The surface this binder covers on its target, a DinB family protein from Gemmatimonadota, is mostly helical, with loops along its edge. Leucine, isoleucine, valine and alanine side chains offer nonpolar ground among charged residues, many of them acidic.

Target sequence: MPQRTQKNDPYRAPNPATIERRSLAPQSGEFAEYYGRYVALVEPGDIVATLASQIIETVDFLRGIPAERTTAGYAPGKWSIRDVVLHIADAERIFMYRALRIGRGDSTPLASFDENAYTPLAGANARSMDGLLTELLAVRESTLELLSGLPVEAWDRRGIASEKPVSVRALAWITAGHEVHHRRIVRERYL

Starting binder, a 65-residue miniprotein: MSRLDRLYLRLAERAYPLPAERVQAVSASLSGRTPSGRSYTASEARRYERTLEGLARRIAELRAS

Co-folded model of the target and the binder:
């Protein structure tokens, strides 16, 4: 077999016990019921591995969309594809901010956010798809580092976000499922 | 290479830490089992094969540039 071009491989397969813990889907009570629709979209398995491979599929899909189709919504009042892409990045940052604080044992109740208030101020249509996809990948790289570095016990920690309980595990699964949800909407409604 | 391409390659290599030809060989063996131990369905196996094949092609393109 050819020898791999070496630099540090931060995603070496972890030991089986770590894989098992990261493969547990969140249970009822680990997330607000609203998020169940995102959790349900995530394939079984090690969520860190899922996040690593899933973003490549998402970027491959989004990068293939003709640029002239990306600045309009599918109906009046609907976000453009560029708005959707930037929203995915925004939401991931917020979910991972929550995962960081809760994973560190911080019991502070964490605020909600209103994506409908953010989107008109974000300027997504003034940005190229390549720039937005670069940001999306950069955000995912940060997520992968955060989650890969968590002590095993942190995955079970719970906190309060948007006045509802949420676990670190649930936030990782919600991030993956939220991305799948929006990718499906782009594929099914915009194309 | 563009910034997008450099970052894409870095994350693709983290997701699939094997050389492109090993990725293709692993794709062929993914008729095996999911992390939970069940067999992949034909639909799942085809999806994995397409993803790995696309990544192998893209990795080869970026390395040649």
């Amino acid at each position: 077999m050819p020898q791999r071009t070496q630099k540090n491989d931060p995603y070496r397969a972890p030991n089986p016990a770590t894989i098992e813990r990261r493969s547990l889907a969140p249970q009822s009570g680990e997330f607000a019921e609203y998020y169940g629709r995102y959790v349900a979209l995530v394939e079984p398995g090690d969520i860190v591995a899922t996040l690593a491979s899933q973003i490549i599929e998402t970027v491959d899909f989004l990068r293939g969309i003709p640029a002239e189709r990306t600045t309009a919504g599918y109906a009046p009042g609907k976000w453009s594809i560029r708005d959707v892409v930037l929203h995915i990045a925004d939401a991931e940052r917020i979910f991972m901010y929550r995962a960081l604080r809760i994973g560190r044992g911080d019991s502070t109740p964490l605020a909600s956010f209103d994506e409908n208030a953010y989107t008109p101020l974000a300027g997504a249509n003034a940005r190229s798809m390549d720039g937005l996809l670069t940001e999306l990948l950069a955000v995912r790289e940060s997520t992968l580092e955060l989650l890969s570095g968590l002590p095993v016990e942190a995955w079970d920690r719970r906190g309060i976000a948007s006045e509802k309980p949420v676990s670190v595990r649930a936030l990782a699964w919600i991030t993956a499922g939220h991305e799948v949800h929006h990718r499906r909407i782009v594929r099914e409604r915009y194309l | 290479m563009s910034r997008l391409d450099r970052l894409y390659l870095r994350l693709a290599e983290r997701a699939y830490p094997l050389p492109a030809e090993r990725v293709q060989a692993v794709s062929a063996s993914l008729s095996g089992r999911t992390p939970s131990g069940r067999s992949y369905t034909a639909s799942e196996a085809r999806r994995y094969e397409r993803t790995l094949e696309g990544l192998a092609r893209r990795i080869a393109e970026l390395r040649a540039s």

All structures and binding outcomes here come from computation, and none has been measured. Each step makes one or more substitutions in the template, meaning the best binder design so far, and is judged against it.

Step 1. Is p.Asp5Ser/p.Arg14Ser better than, worse than or the same as the template?

Prediction: Much worse. In the binder's first helix, Asp5 forms a salt bridge with target Arg63, while Arg14 pairs with target Glu145 and lies against target Tyr11. The variant cannot be placed reliably on the target. Short, neutral serines probably fail to replace those charge pairs, though neither substitution can be blamed alone.

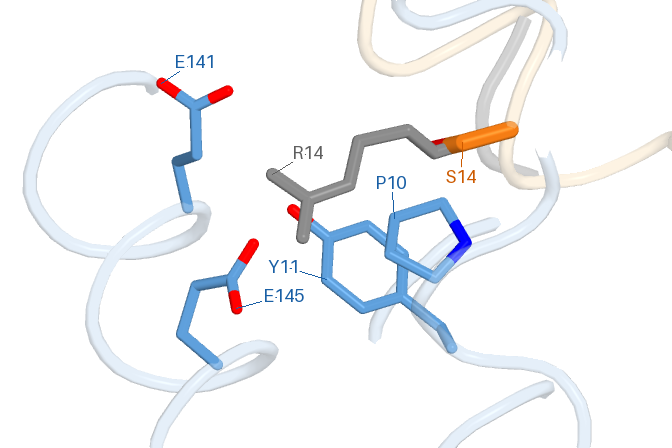
The binder's p.Arg14Ser site, with the old side chain gray, the new one orange, and target residues including Tyr11 and Glu145 blue. These views use one predicted model apiece and draw its polar contacts as dashes; the text counts only contacts that most of the models share.

Step 2. Is p.Leu4Arg an improvement over the template?

Prediction: No, it is a setback. Binder Leu4 nestles against target Arg63, Asp130 and Leu133. Arginine gains a salt bridge to target Asp130 but brings its positive charge near Arg63, whose bridge to binder Asp5 disappears. That repulsion may outweigh the new pairing.

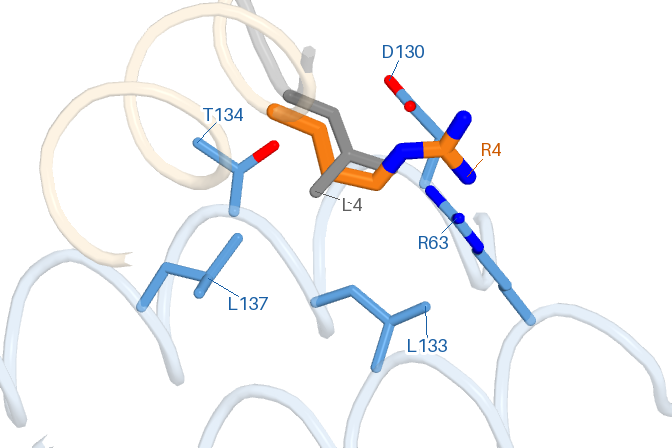
The p.Leu4Arg site with target Arg63, Asp130 and Leu133.

Step 3. What impact does p.Pro19Thr have on predicted binding strength?

Prediction: It increases greatly. Binder Pro19 has no stable target contact, and threonine only grazes target Ser53. The binder shifts, however, so that its Leu18 meets target Val48 and Ala49 and its Arg22 hydrogen-bonds to the backbone of target Asp46. Proline lacks the backbone hydrogen used in helical bonding, so its removal may let the first helix settle more favorably. This variant becomes the template.

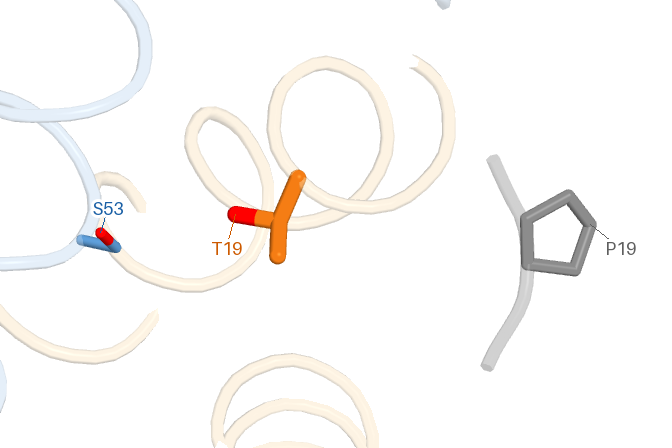
The p.Pro19Thr site near target Ser53, with the old binder overlaid on the new pose.

Step 4. Is p.Arg22Tyr/p.Glu44Asp expected to bind more strongly than the template, or more weakly?

Prediction: Neither; it binds about equally. Binder Arg22 bridges to target Glu43 and hydrogen-bonds to target Asp46 and Thr50, whereas tyrosine rests against target Ile19, Gly45 and Asp46. Shortening binder Glu44 loses its contact with target Pro44. New packing may offset the lost polar bonds. The template stays.

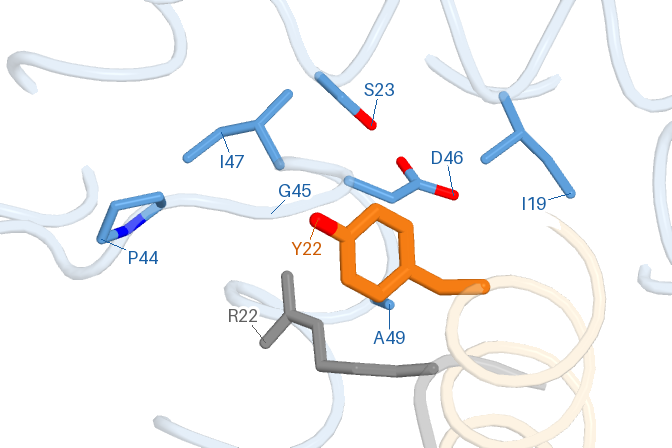
The p.Arg22Tyr site with target Ile19, Gly45 and Asp46.

Step 5. Would p.Tyr8Leu/p.Tyr40Lys disrupt binding?

Prediction: No, binding looks undisturbed. At binder position 8, leucine gives up the hydrogen bond to target Asp60, but still covers target Ile56 and Val59 and reaches Leu137. In the binder's loop, lysine loses the contact Tyr40 makes with target Pro44. Nonpolar coverage at position 8 may matter more than the hydroxyl. Neither substitution is kept.

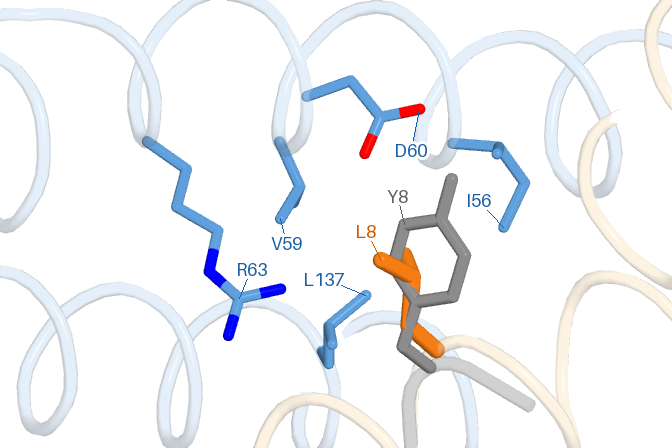
The p.Tyr8Leu site with target Ile56, Val59, Asp60 and Leu137.

Step 6. Does p.Leu62Lys fare better than, worse than or the same as the template?

Prediction: Much worse. Neither side chain holds a target contact from this position in the binder's second helix. Yet the binder shifts, its Leu18 leaving target Val48 and Ala49 and its Arg22 losing the bond to target Asp46. The effect seems indirect, perhaps through the packing of the binder's own helices.

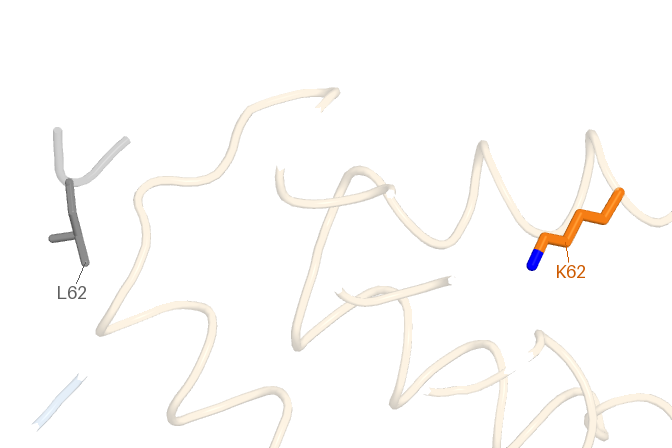
The p.Leu62Lys site, with the old binder overlaid on the new pose and no target residue near enough to draw.

Step 7. Is p.Arg22Met/p.Ala25Ile an improvement over the template?

Prediction: Yes, an improvement. Binder Met22 lies against target Asp46, giving up arginine's polar bonds. Binder Ile25 reaches target Ile19, where alanine has no lasting contact, and binder Pro17 now meets target Tyr11. Added nonpolar packing plausibly explains the gain, but the credit belongs to the pair. Both join p.Pro19Thr in the template.

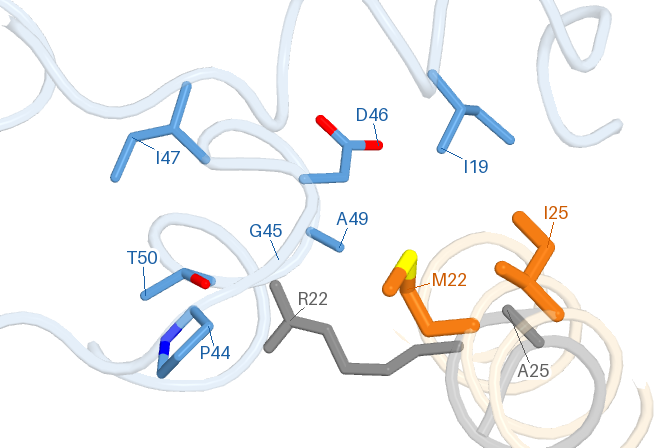
The p.Arg22Met/p.Ala25Ile sites with target Ile19, Asp46 and Thr50.

Step 8. How does p.Leu7Arg/p.Leu11Phe affect predicted binding strength?

Prediction: It decreases. The two binder leucines together cover target Leu137, Ala138 and Glu141. Arginine adds a salt bridge to target Glu141, and phenylalanine reaches further, to target Ile55, Ile56 and Leu144 among others. Meanwhile, binder Ala12 loses target Ile56, and binder Arg14 loses its packing and hydrogen bond with target Leu144. The larger side chains may make their contacts at their neighbors' expense.

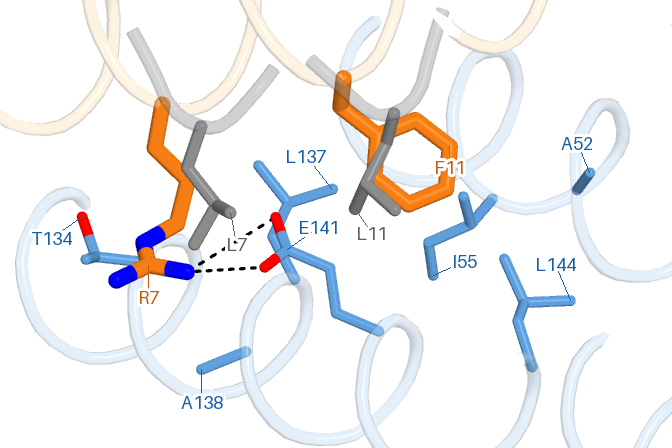
The p.Leu7Arg/p.Leu11Phe sites with target Ile55, Leu137, Glu141 and Leu144.

Step 9. Which better describes p.Pro17Arg/p.Leu62Lys: a stronger predicted binder than the template, or a weaker one?

Prediction: Neither; the two are comparable. Binder Arg17 keeps proline's contact with target Tyr11, while Lys62, unlike the leucine, approaches the positively charged target Arg63. The contacts do not explain why the lysine that is so costly in step 6 is tolerated here; both the template and the accompanying substitution differ. The pair is set aside.

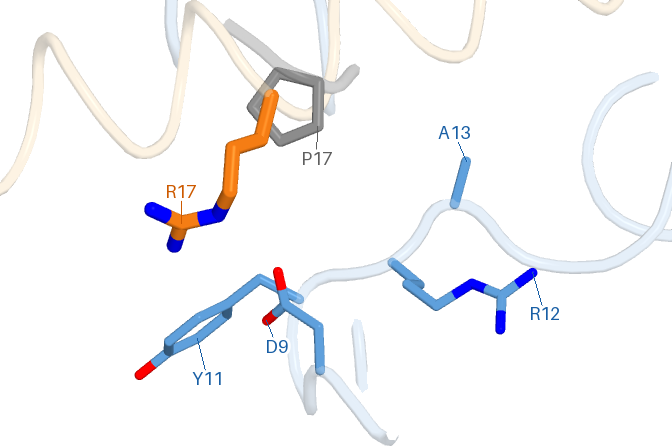
The p.Pro17Arg site with target Asp9, Tyr11 and Arg12.

Step 10. Would p.Pro17Ala disrupt binding?

Prediction: No, binding seems to hold. Alanine loses the contact with target Tyr11, while contacts appear elsewhere, including binder Met22 with target Ile19. Position 17 appears permissive, and removing a proline does not always repeat the gain of step 3. The template keeps Pro17.

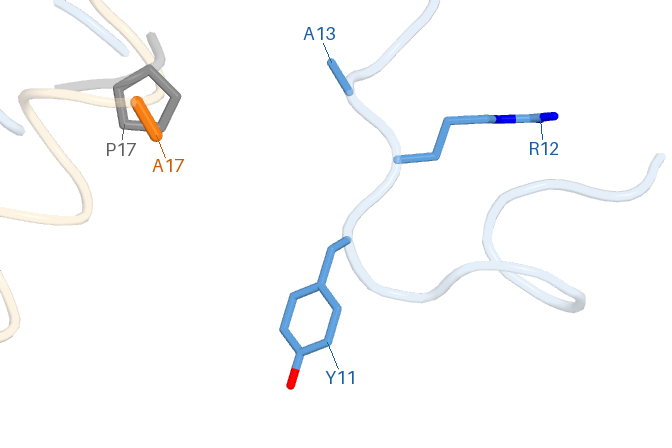
The p.Pro17Ala site with target Tyr11, Arg12 and Ala13.

Step 11. Is p.Leu11Met better than, worse than or the same as the template?

Prediction: About the same. Methionine retains leucine's contacts with target Leu137 and Glu141 and adds target Ile55, Ile56, Arg140 and Leu144. Binder Arg14, however, loses target Tyr11 and its bond to the target Leu144 backbone. As in step 8, wider reach at position 11 comes with losses nearby, which may cancel the benefit. Leucine stays.

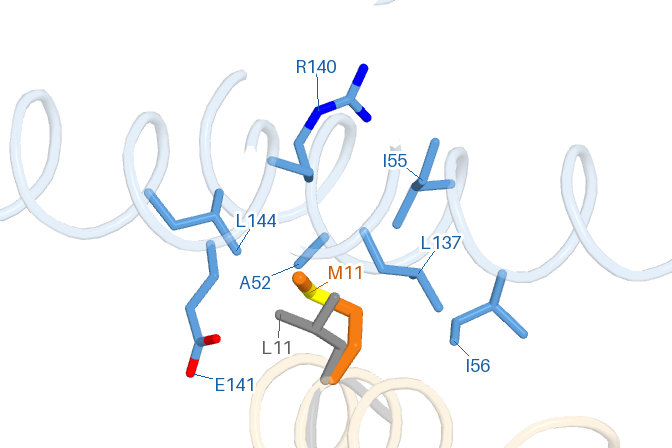
The p.Leu11Met site with target Ile55, Ile56, Leu137 and Leu144.

Step 12. Is p.Leu7Phe/p.Glu13Trp an improvement over the template?

Prediction: No, it is a large setback. Binder Phe7 keeps leucine's contacts with target Leu137 and Ala138 and adds Thr134. Binder Glu13 only brushes target Tyr11, and tryptophan is similarly marginal at target Gln6. These contacts do not account for the drop, and either substitution could be responsible.

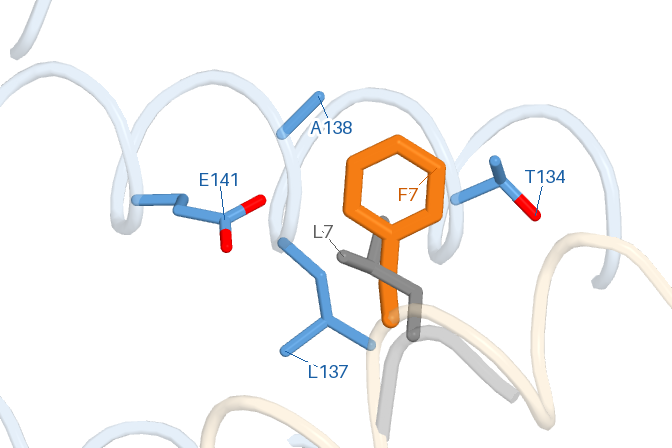
The p.Leu7Phe site with target Thr134, Leu137 and Ala138.

Step 13. What does p.Glu21Arg do to predicted binding strength?

Prediction: It is essentially unaffected. Binder Glu21 touches target Ala13 and Ile19, and arginine keeps the latter contact. Neither forms a salt bridge with the target, which may be why reversing the charge matters little. The template is unchanged.

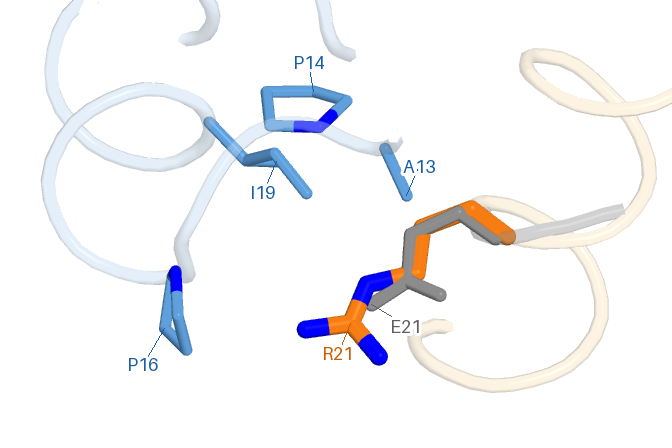
The p.Glu21Arg site with target Ala13, Pro14 and Ile19.

Step 14. Is p.Leu4Arg/p.Glu13Pro expected to be a stronger binder than the template, or a weaker one?

Prediction: A much weaker one. No dependable bound arrangement emerges. The template's Leu4 sits against target Arg63, Asp130 and Leu133, while its Glu13 hardly reaches the target. Arginine at position 4 is already unfavorable in step 2, and a proline within the main binding helix may add backbone distortion.

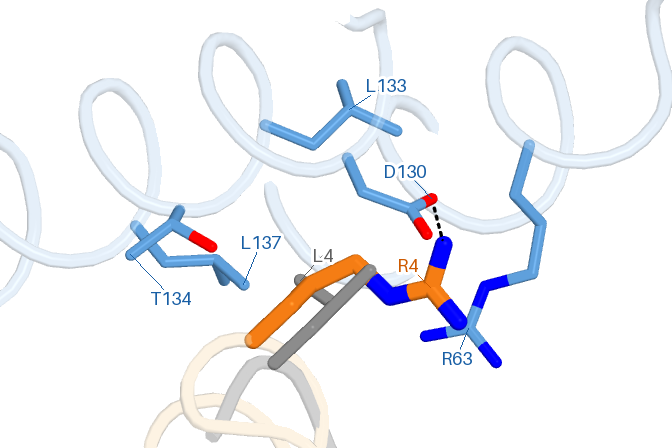
The p.Leu4Arg site with target Arg63, Asp130, Leu133 and Thr134.

Step 15. Would p.Thr34Ile disrupt binding?

Prediction: No, binding appears unchanged. Neither threonine nor isoleucine makes a lasting target contact from this binder loop position, so the added nonpolar surface probably finds no partner. The substitution is not kept.

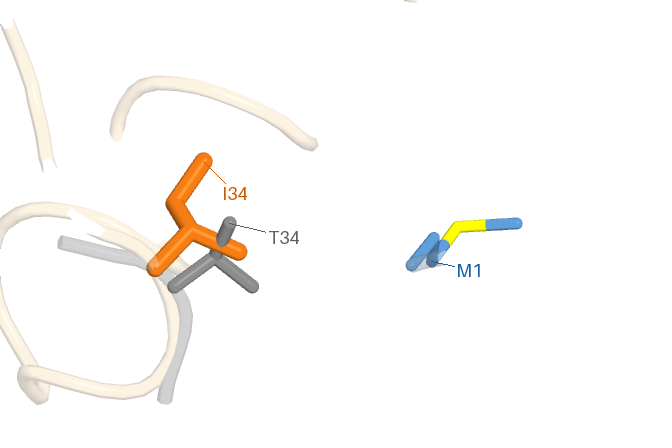
The p.Thr34Ile site with target Met1.

Step 16. Does p.Ser43Ala fare better than, worse than or the same as the template?

Prediction: Much the same. Binder Ser43, in the second helix, has no persistent target contact, and neither does alanine. The hydroxyl appears dispensable, and the template stands.

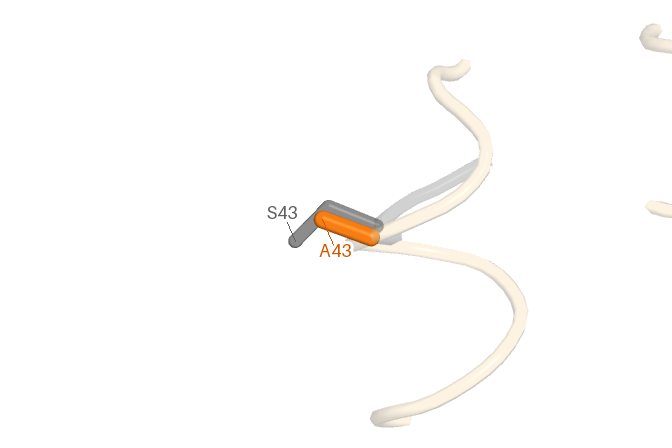
The p.Ser43Ala site, with no target residue near enough to draw.

Step 17. Is p.Glu53Ala an improvement over the template?

Prediction: No, it is on par. Binder position 53, also in the second helix, does not engage the target with either side chain, so removing its charge probably costs the interface nothing. Glutamate stays.

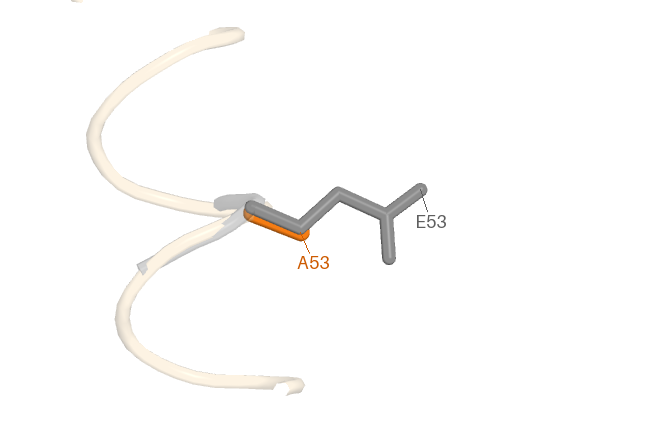
The p.Glu53Ala site, with no target residue close enough to show.

The best design overall is the template from step 7, carrying p.Pro19Thr/p.Arg22Met/p.Ala25Ile. It is predicted to bind far better than the starting design, and its interface is modelled with confidence.

Final sequence: MSRLDRLYLRLAERAYPLTAEMVQIVSASLSGRTPSGRSYTASEARRYERTLEGLARRIAELRAS

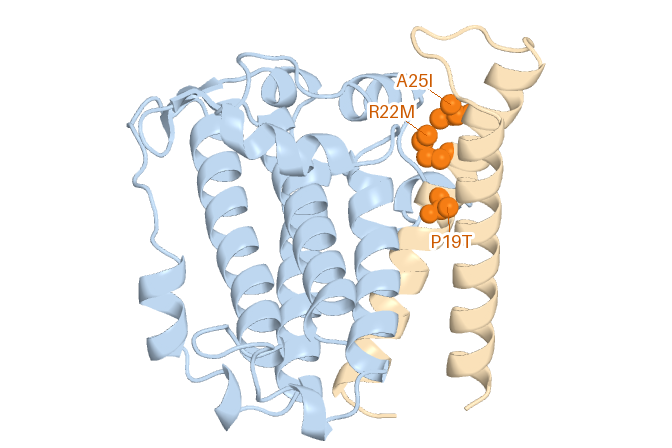
The whole final complex, with the target pale blue, the binder pale orange and side chains that differ from the start as orange spheres.

The predictions favor a binder whose first helix carries most of the interface. Binder Leu4, Leu7 and Leu11 cover the target helix around Leu133 and Leu137, while binder Tyr8, Ala12 and Ala15 cover the one around target Ile56. Medium-sized nonpolar side chains suit the leucine positions, with methionine tolerated at 11, and position 8 appears to accept tyrosine or leucine. Complementary charges flank this strip: binder Asp5 pairs with target Arg63, and binder Arg10 and Arg14 with target Glu141 and Glu145.

Further along the binder, the predictions favor threonine over proline at 19, with Leu18 resting on target Val48 and Ala49, and the nonpolar pair Met22 and Ile25 against target Asp46 and Ile19. Binder Tyr40, Glu44, Arg47 and Tyr48 add contacts around target Glu43 and Pro44. The substitutions tried at binder positions 17, 21, 34, 43 and 53 make little difference.

The predictions argue against arginine at binder position 4, removing the charges at 5 and 14 together, and the bulky pairs tried at 7 and 11 or 7 and 13. Proline at 13 is suspect, though never tested alone, and lysine at 62 is a risk even though the leucine it replaces has no direct hold on the target.